Gp29 from Enquatrovirus asks a binder to solve two chemical problems at once. Its largely helical site places aromatic and aliphatic side chains among acidic and basic ones, so a nanobody must cover the nonpolar surface while leaving nearby charges either paired or in water.

Target sequence: MTRIPFLKPRKRTPKLYQKTTEDGLALNQKAIKAVSILVQGKQDAVALRLVVEQILVALTLAQVAKQEGKQETCKTALGALYWLYKDLADNFEMSMDKWQGISCVLALREGQELLSTLPKAEFKLAYTGAHKIVLGSSKDIFNHLKLFKAFYD

Starting nanobody: QVQLVESGGGMVQPGGSLRLSCAASGFSLSDYISHWVRRAPGKGPEWVSTISSSGDLKYYADSVKGRFTISRDNAKNTLYLQMNSLKPEDTALYYCAKFLVYSGSSRFAFGYWGQGTQVTVSS

In silico complex, binder last:
């Protein structure tokens, strides 16, 4: 049997649905910084997926907390991201504008507040659902984001 | 049920100040993001300022940054816009809005705004 490098001990990799509240806040803060990178025009698909993921987490937490205003903030940001993914699909390039960036930051701040006040189990459920969506292709993510388009017609 | 009522507009000379108010009913402002929007004669809506639901994040259009201040009084459920160093270009009908939505092509649509309050800056 040949030796395979992945048989050696590896850095701890969080399971898809077992992140703690502290890990959730760290991911949320990284997403806020990722918005800044995207607004500056960086073509960073990993940064974009992180932003989508963490706003989906925020939406789920807002739904669990039954906070309609926070839900609307998150849905608005997801609708803005739908248009960003449409540009990516149509033009093979994305450019997050200032207002898309503001929408995303505001949604992420709602998620940050919810993460600090809700039980860890609620984060784990929200993260599992959101992470599954963003593991898909850009087309899969785009199709999911269509759900939020109708709020802006 | 949900209602936003703007007030505090008027006529002022260039360099003057006004404070606009937006009284909300049917919902709590602290649960939502809030915005000020203006519409100058013959022009479409222009975003002016935004305050986060917690009140700790405030954003301004470049044309008003440093002159205007958004704030909120949760006890009175009222949003404010302090406007200093007013210019003729600030002449517009001012509205508060509960939502700032993206409507494709980088345009905005706003939900839940009232009749607005007129600000006129002239000599």
């Amino acid at each position: 049997m040949t030796r395979i490098p992945f048989l050696k001990p590896r850095k701890r990799t969080p399971k898809l649905y077992q992140k703690t509240t502290e890990d959730g806040l760290a991911l949320n803060q990284k997403a806020i910084k990722a918005v800044s990178i995207l607004v500056q025009g960086k073509q960073d698909a990993v940064a974009l997926r992180l932003v989508v993921e963490q706003i989906l987490v925020a939406l789920t937490l807002a739904q669990v907390a039954k906070q309609e205003g926070k839900q609307e903030t998150c849905k608005t940001a997801l609708g803005a991201l739908y248009w960003l993914y449409k540009d990516l699909a149509d033009n093979f390039e994305m450019s997050m504008d200032k207002w898309q960036g503001i929408s995303c930051v505001l949604a992420l701040r709602e998620g940050q507040e919810l993460l600090s006040t809700l039980p860890k189990a609620e984060f784990k459920l929200a993260y599992t659902g959101a992470h599954k969506i963003v593991l898909g292709s850009s087309k899969d993510i785009f199709n999911h984001l269509k759900l939020f388009k109708a709020f802006y017609d | 049920q949900v209602q936003l009522v703007e007030s505090g507009g008027g006529m002022v000379q260039p360099g003057g100040s006004l404070r606009l108010s937006c009284a909300a009913s049917g919902f709590s402002l602290s649960d939502y993001i809030s915005h000020w929007v203006r519409r100058a004669p013959g022009k479409g809506p222009e975003w002016v300022s935004t305050i986060s639901s917690s009140g700790d994040l405030k954003y301004y259009a470049d044309s008003v940054k440093g002159r205007f201040t958004i704030s909120r009084d949760n006890a009175k459920n009222t949003l404010y816009l302090q406007m200093n160093s007013l210019k003729p270009e600030d002449t517009a009908l001012y509205y508060c809005a509960k939502f700032l939505v993206y409507s494709g092509s980088s345009r905005f649509a706003f939900g839940y705004w009232g009749q607005g309050t007129q600000v006129t800056v002239s000599s």

All structures and binding changes described here are computational predictions, not experimental observations. Residues are numbered sequentially along each chain, not by an antibody scheme. Each trial is made from, and compared with, the best variant so far, called the working design.

At the start, the binder's CDR1 lies against target G69, T73 and L106. CDR2 meets target I102, L106, R109 and E110, while CDR3 reaches target E72, W83, D97 and W99. The binder's framework also takes part, with W47 against target W99 and I102, and D62 paired with target K98.

Trial 1, S103G in CDR3, is predicted to improve binding. The serine only brushes target Y152, and the glycine only brushes target W83, so direct contact explains little. Glycine may let the loop settle more comfortably around the neighbouring binder Y102. S103G enters the working design.

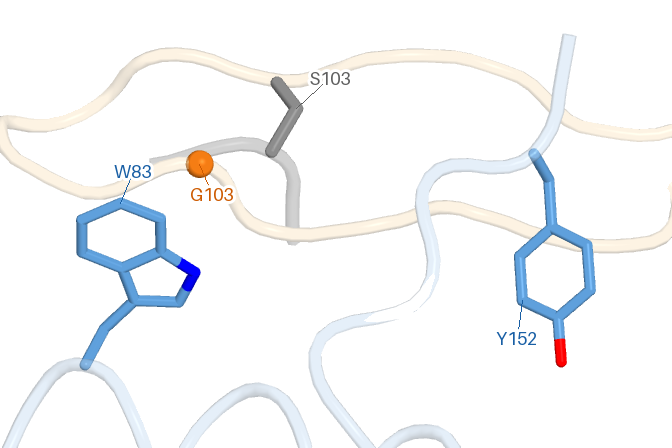
S103G near target W83 and Y152, with the old side chain in gray, the new residue in orange and target residues in blue. These views use one predicted model apiece and draw its polar contacts as dashes; the description keeps to bonds found in a majority of the models.

Trial 2 combines Y59D in CDR2 with G111E in CDR3 and is predicted to impair binding severely. Binder Y59 rests on target I102 and L106, whereas G111 has no consistent contact. The variant cannot be placed reliably. Trading a ring for a carboxylate beside nonpolar residues is a plausible cost, but the two mutations are not separated.

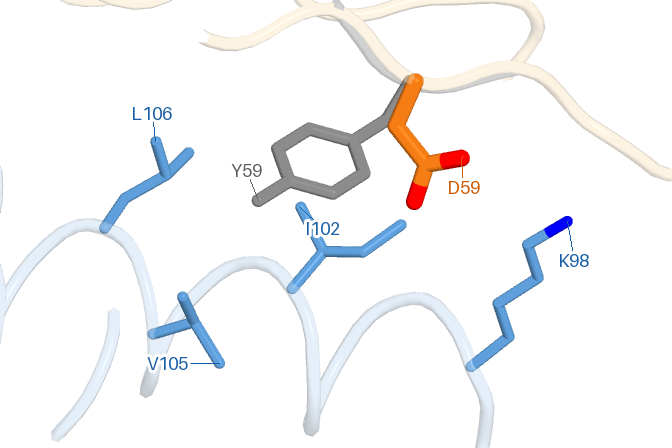
Y59D, with the variant laid onto the earlier design's pose, beside target K98, I102, V105 and L106.

In trial 3, the CDR3 mutations F99R and G111Y are predicted to impair binding greatly. Binder F99 lies against target E72. Arginine might seem a natural partner for that glutamate, yet no dependable binding arrangement emerges. The lost ring, the added bulk at binder position 111, or both could be responsible.

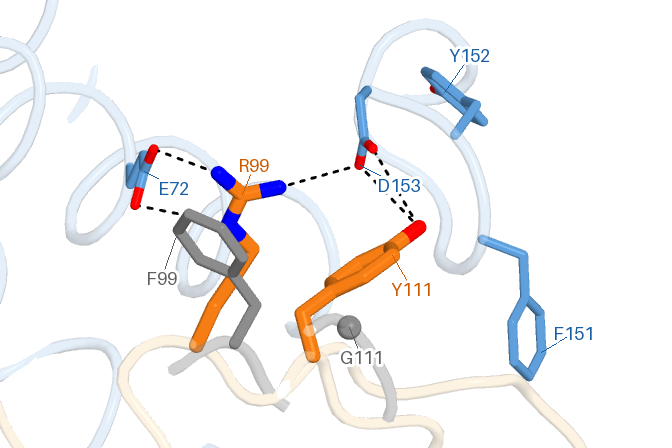
F99R and G111Y with target E72, F151, Y152 and D153.

Trial 4 makes Y102L in CDR3, which is predicted to impair binding sharply. The tyrosine contacts target A80, W83, D97, W99 and Q100, with a hydrogen bond to D97 and a backbone hydrogen bond to W83. With leucine, the binder's placement becomes uncertain. Hydrophobicity alone appears insufficient here, probably because leucine has neither the broad ring nor the hydroxyl.

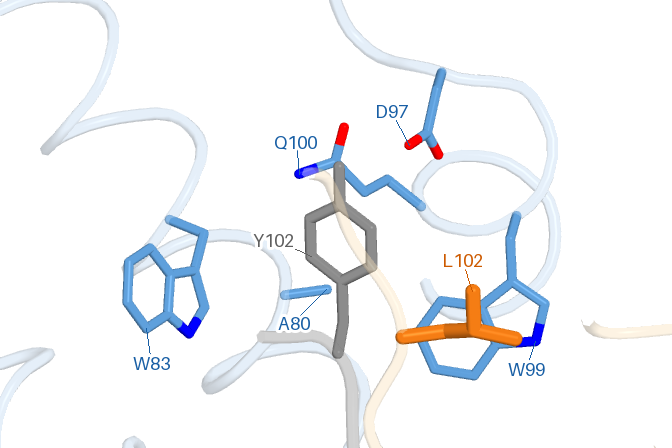
Y102L, with the variant laid onto the earlier design's pose, among target A80, W83, D97, W99 and Q100.

Trial 5, D56N in CDR2, is predicted to impair binding severely. The aspartate forms a salt bridge with target R109, and the asparagine variant has no well-defined docking. Since the mutation keeps nearly the same shape, the negative charge is probably what matters.

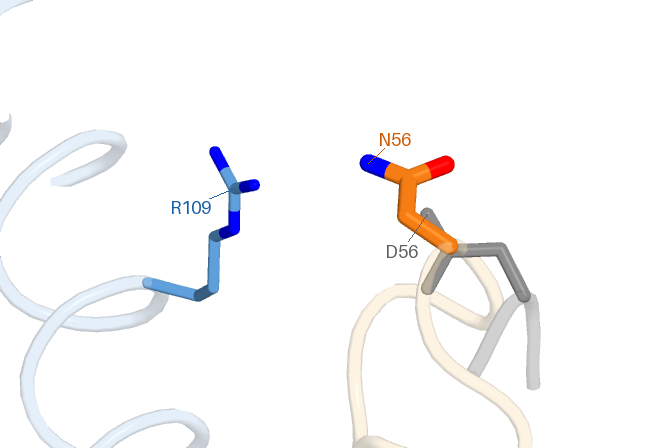
D56N beside target R109.

Trial 6 introduces S52D in CDR2 and is predicted to impair binding. Both residues only graze target L106, but the salt bridge between binder D56 and target R109 disappears. A second carboxylate may repel D56 or shift the loop, so extra negative charge can undo an existing pair.

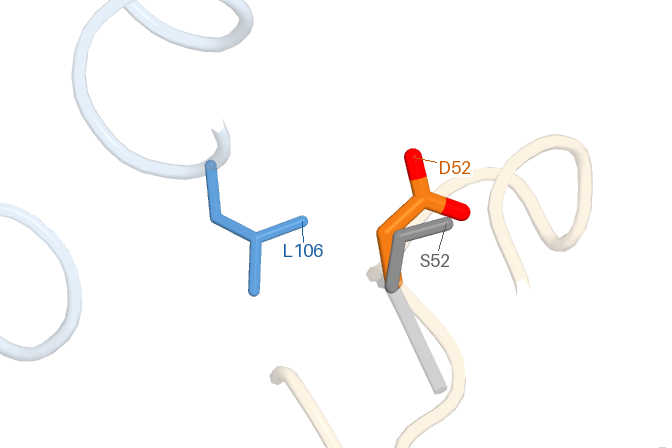
S52D beside target L106.

In trial 7, T50Y in CDR2 and F108Y in CDR3 are together predicted to impair binding greatly. Binder T50 lightly touches target W99 and L106, and binder F108 leans on that same tryptophan. No reliable complex is obtained for the variant. Crowding by the new ring or burial of a hydroxyl could explain this, though neither mutation is tested alone.

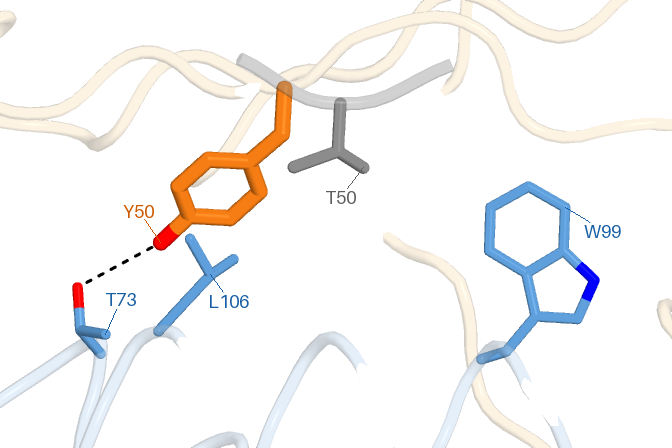
T50Y with target T73, W99 and L106.

Trial 8, L100I in CDR3, is predicted to impair binding strongly. Both isomers sit against target W99, so the contacts do not explain the loss. Isoleucine branches closer to the backbone, which may disturb the loop or the fit against the indole ring.

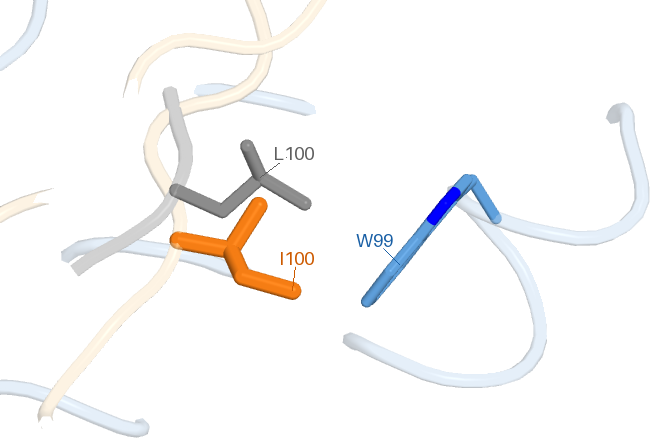
L100I beside target W99.

Trial 9 makes L100A at the same position, and this too is predicted to impair binding strongly. Alanine removes most of the side chain that meets target W99, and the binder can no longer be positioned with confidence. Together, the two substitutions suggest that both leucine's reach and its shape matter.

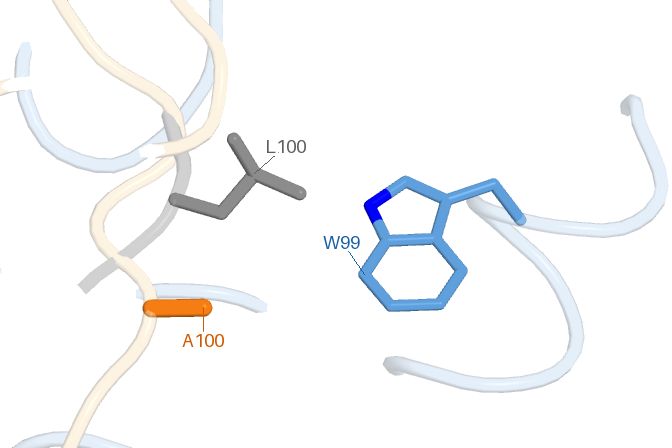
L100A beside target W99.

Trial 10 pairs I33V in CDR1 with V101L in CDR3 and is predicted to improve binding. The smaller V33 keeps the contacts with target T73 and L106, while binder position 101 changes partner from target Y152 to A150. Both are modest adjustments of nonpolar shape, and either could supply the gain. Both join S103G in the working design.

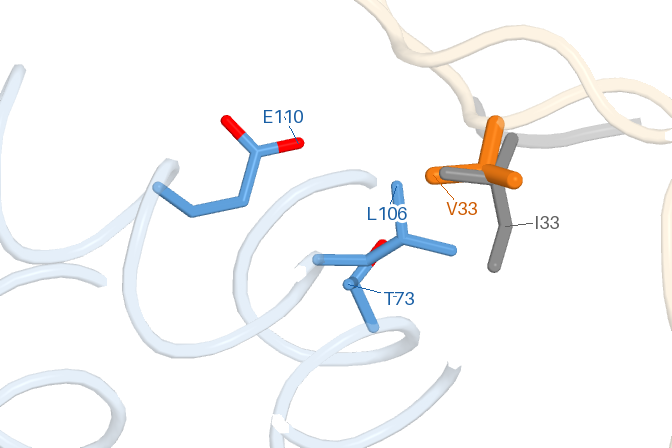
I33V with target T73, L106 and E110.

In trial 11, the CDR2 mutations S53M and Y59F are predicted to improve binding. Binder position 53 gives up a hydrogen bond to target E110 and instead lies across target G69, K70 and E110. Flexible methionine may suit the hydrocarbon stems of those charged side chains. Binder F59 covers target I102 and L106 as the tyrosine does. The gain belongs to the pair, and both are carried forward.

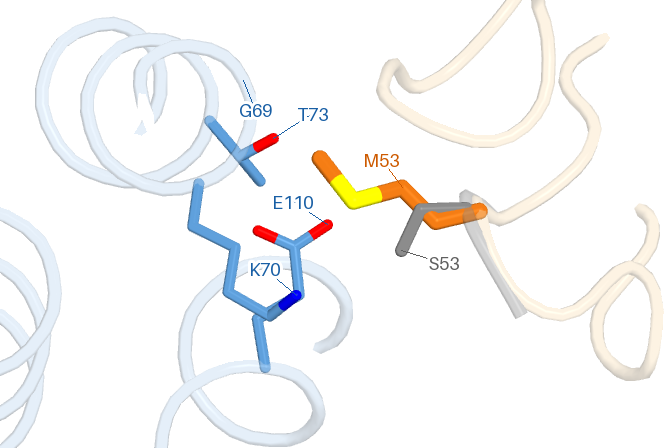
S53M with target G69, K70, T73 and E110.

Trial 12, S34L in CDR1 with G104P in CDR3, is predicted to impair binding. Binder position 34 has no stable target contact in either form, while proline turns a glancing contact with target W83 into fuller packing. That added contact may be outweighed by proline's backbone restriction, or by leucine crowding the nanobody's own fold.

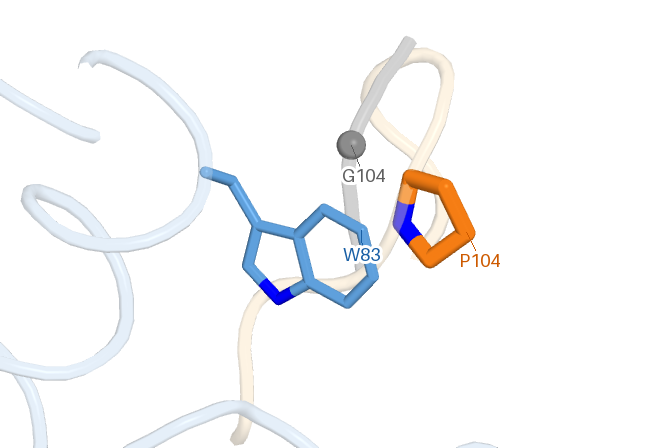
G104P beside target W83.

Trial 13 combines F99G with the reversion L101V, both in CDR3, and is predicted to impair binding severely. Glycine retains little of the ring's contact with target E72. Binder L101, by now only skimming target T76, A150 and F151, becomes a valine that skims T76 alone. Binder Y102 also loses its packing against target A80 and W83 and its backbone hydrogen bond to W83, suggesting that the disturbance spreads along the loop.

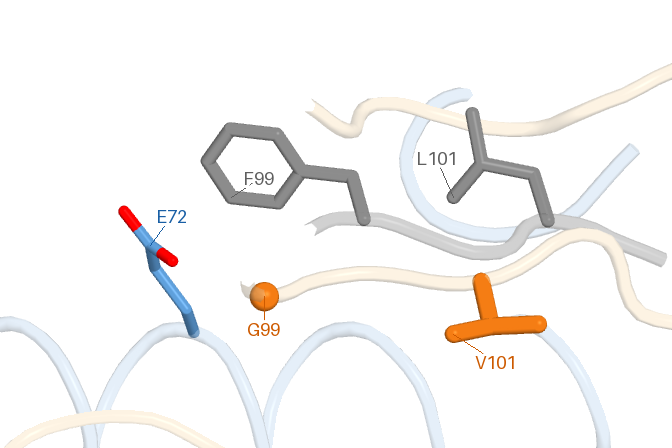
L101V and F99G near target E72, with the old binder laid onto the new pose.

In trial 14, F99G comes with the reversion F59Y, and the pair is predicted to impair binding greatly. Binder position 59 keeps its contacts, while G99 again hardly reaches target E72. Binder Y32 and L100 gain contact with E72, and L101 with target W99. However, binder W47, L100 and Y102 lose their packing against target I102, W99 and A80, respectively. F99G is shared with the previous trial and is the likelier cause, perhaps because the ring braces CDR3.

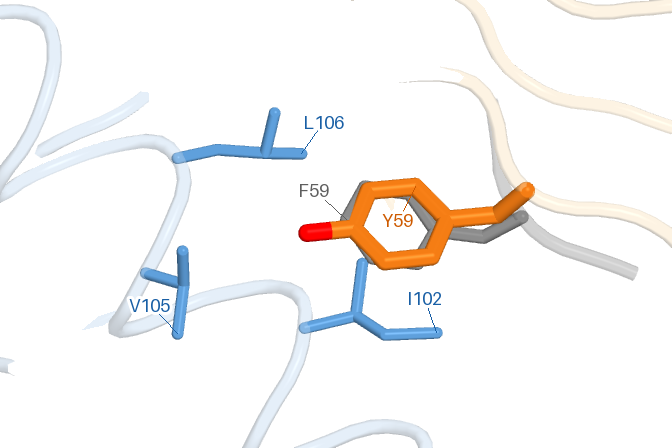
F59Y with target I102, V105 and L106.

Trial 16's numbering aside, the next variant is trial 15, T50N with L57T in CDR2, which is predicted to impair binding sharply. Binder T50 lies at the edge of target W99 and L106, and binder L57 rests against target R109. The variant's placement is unreliable. A shorter residue may uncover the arginine's stem, or an amide may fit poorly beside nonpolar residues, but the effects cannot be separated.

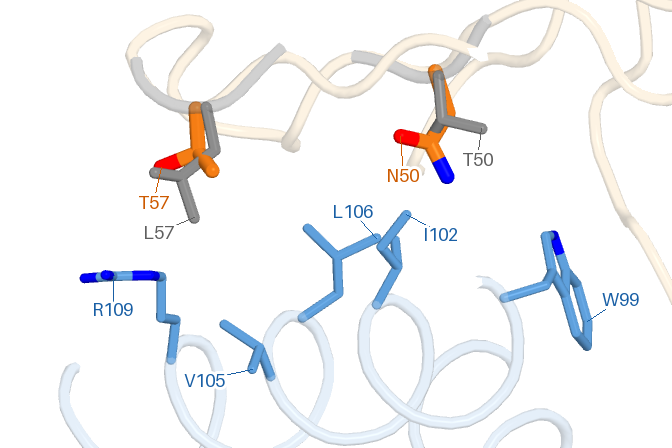
L57T and T50N with target W99, I102, V105, L106 and R109.

Trial 16, S54N with F59Y in CDR2, is predicted to leave binding about unchanged. Binder position 54 loses a faint contact with target E113, and either ring at position 59 covers target I102 and L106. Unless the two effects cancel, the hydroxyl matters little, which points indirectly to S53M in trial 11 and F99G in trial 14. The working design stays as it is.

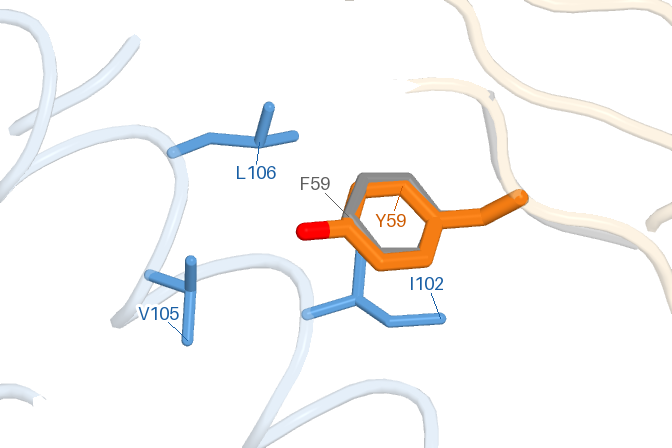
F59Y beside target I102, V105 and L106.

The best design is that of trial 11, carrying I33V, S53M, Y59F, V101L and S103G. It is predicted to bind far better than the start, and its interface is modelled with confidence.

Final nanobody: QVQLVESGGGMVQPGGSLRLSCAASGFSLSDYVSHWVRRAPGKGPEWVSTISMSGDLKFYADSVKGRFTISRDNAKNTLYLQMNSLKPEDTALYYCAKFLLYGGSSRFAFGYWGQGTQVTVSS

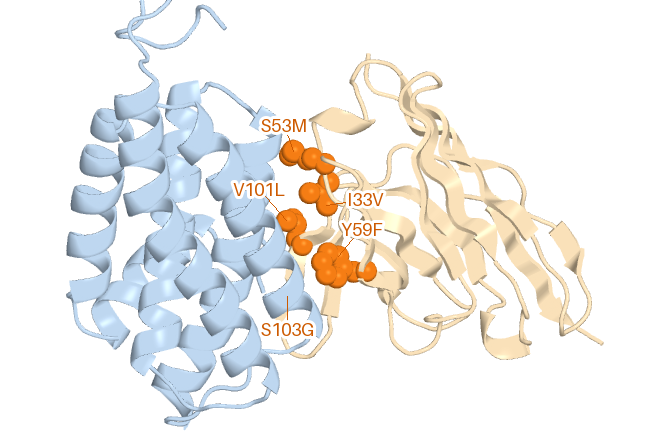
The whole final complex, with the target in pale blue, the binder in pale orange and side chains that differ from the start as orange spheres.

The predictions favor a binder that covers target W99, I102 and L106 with nonpolar side chains and makes specific polar contacts around them. The clearest preferences, from single mutations in the binder, are tyrosine at 102 against target W83 and D97, leucine at 100 against target W99, aspartate at 56 opposite target R109, and glycine over serine at 103.

Paired mutations give more tentative support to binder phenylalanine at 99, phenylalanine or tyrosine at 59, methionine at 53, threonine at 50, and aliphatic residues at 33, 57 and 101. Binder Y32, W47, Y60, D62 and F108 also contact the target in the final model, but their individual importance is untested.

The predictions disfavor neutralizing binder D56, adding an acid nearby at 52, or shortening or rebranching L100. Variants that remove the ring at binder position 59, 99 or 102 are all predicted to bind much more weakly. On this surface, even a chemically conservative mutation can carry a large predicted cost.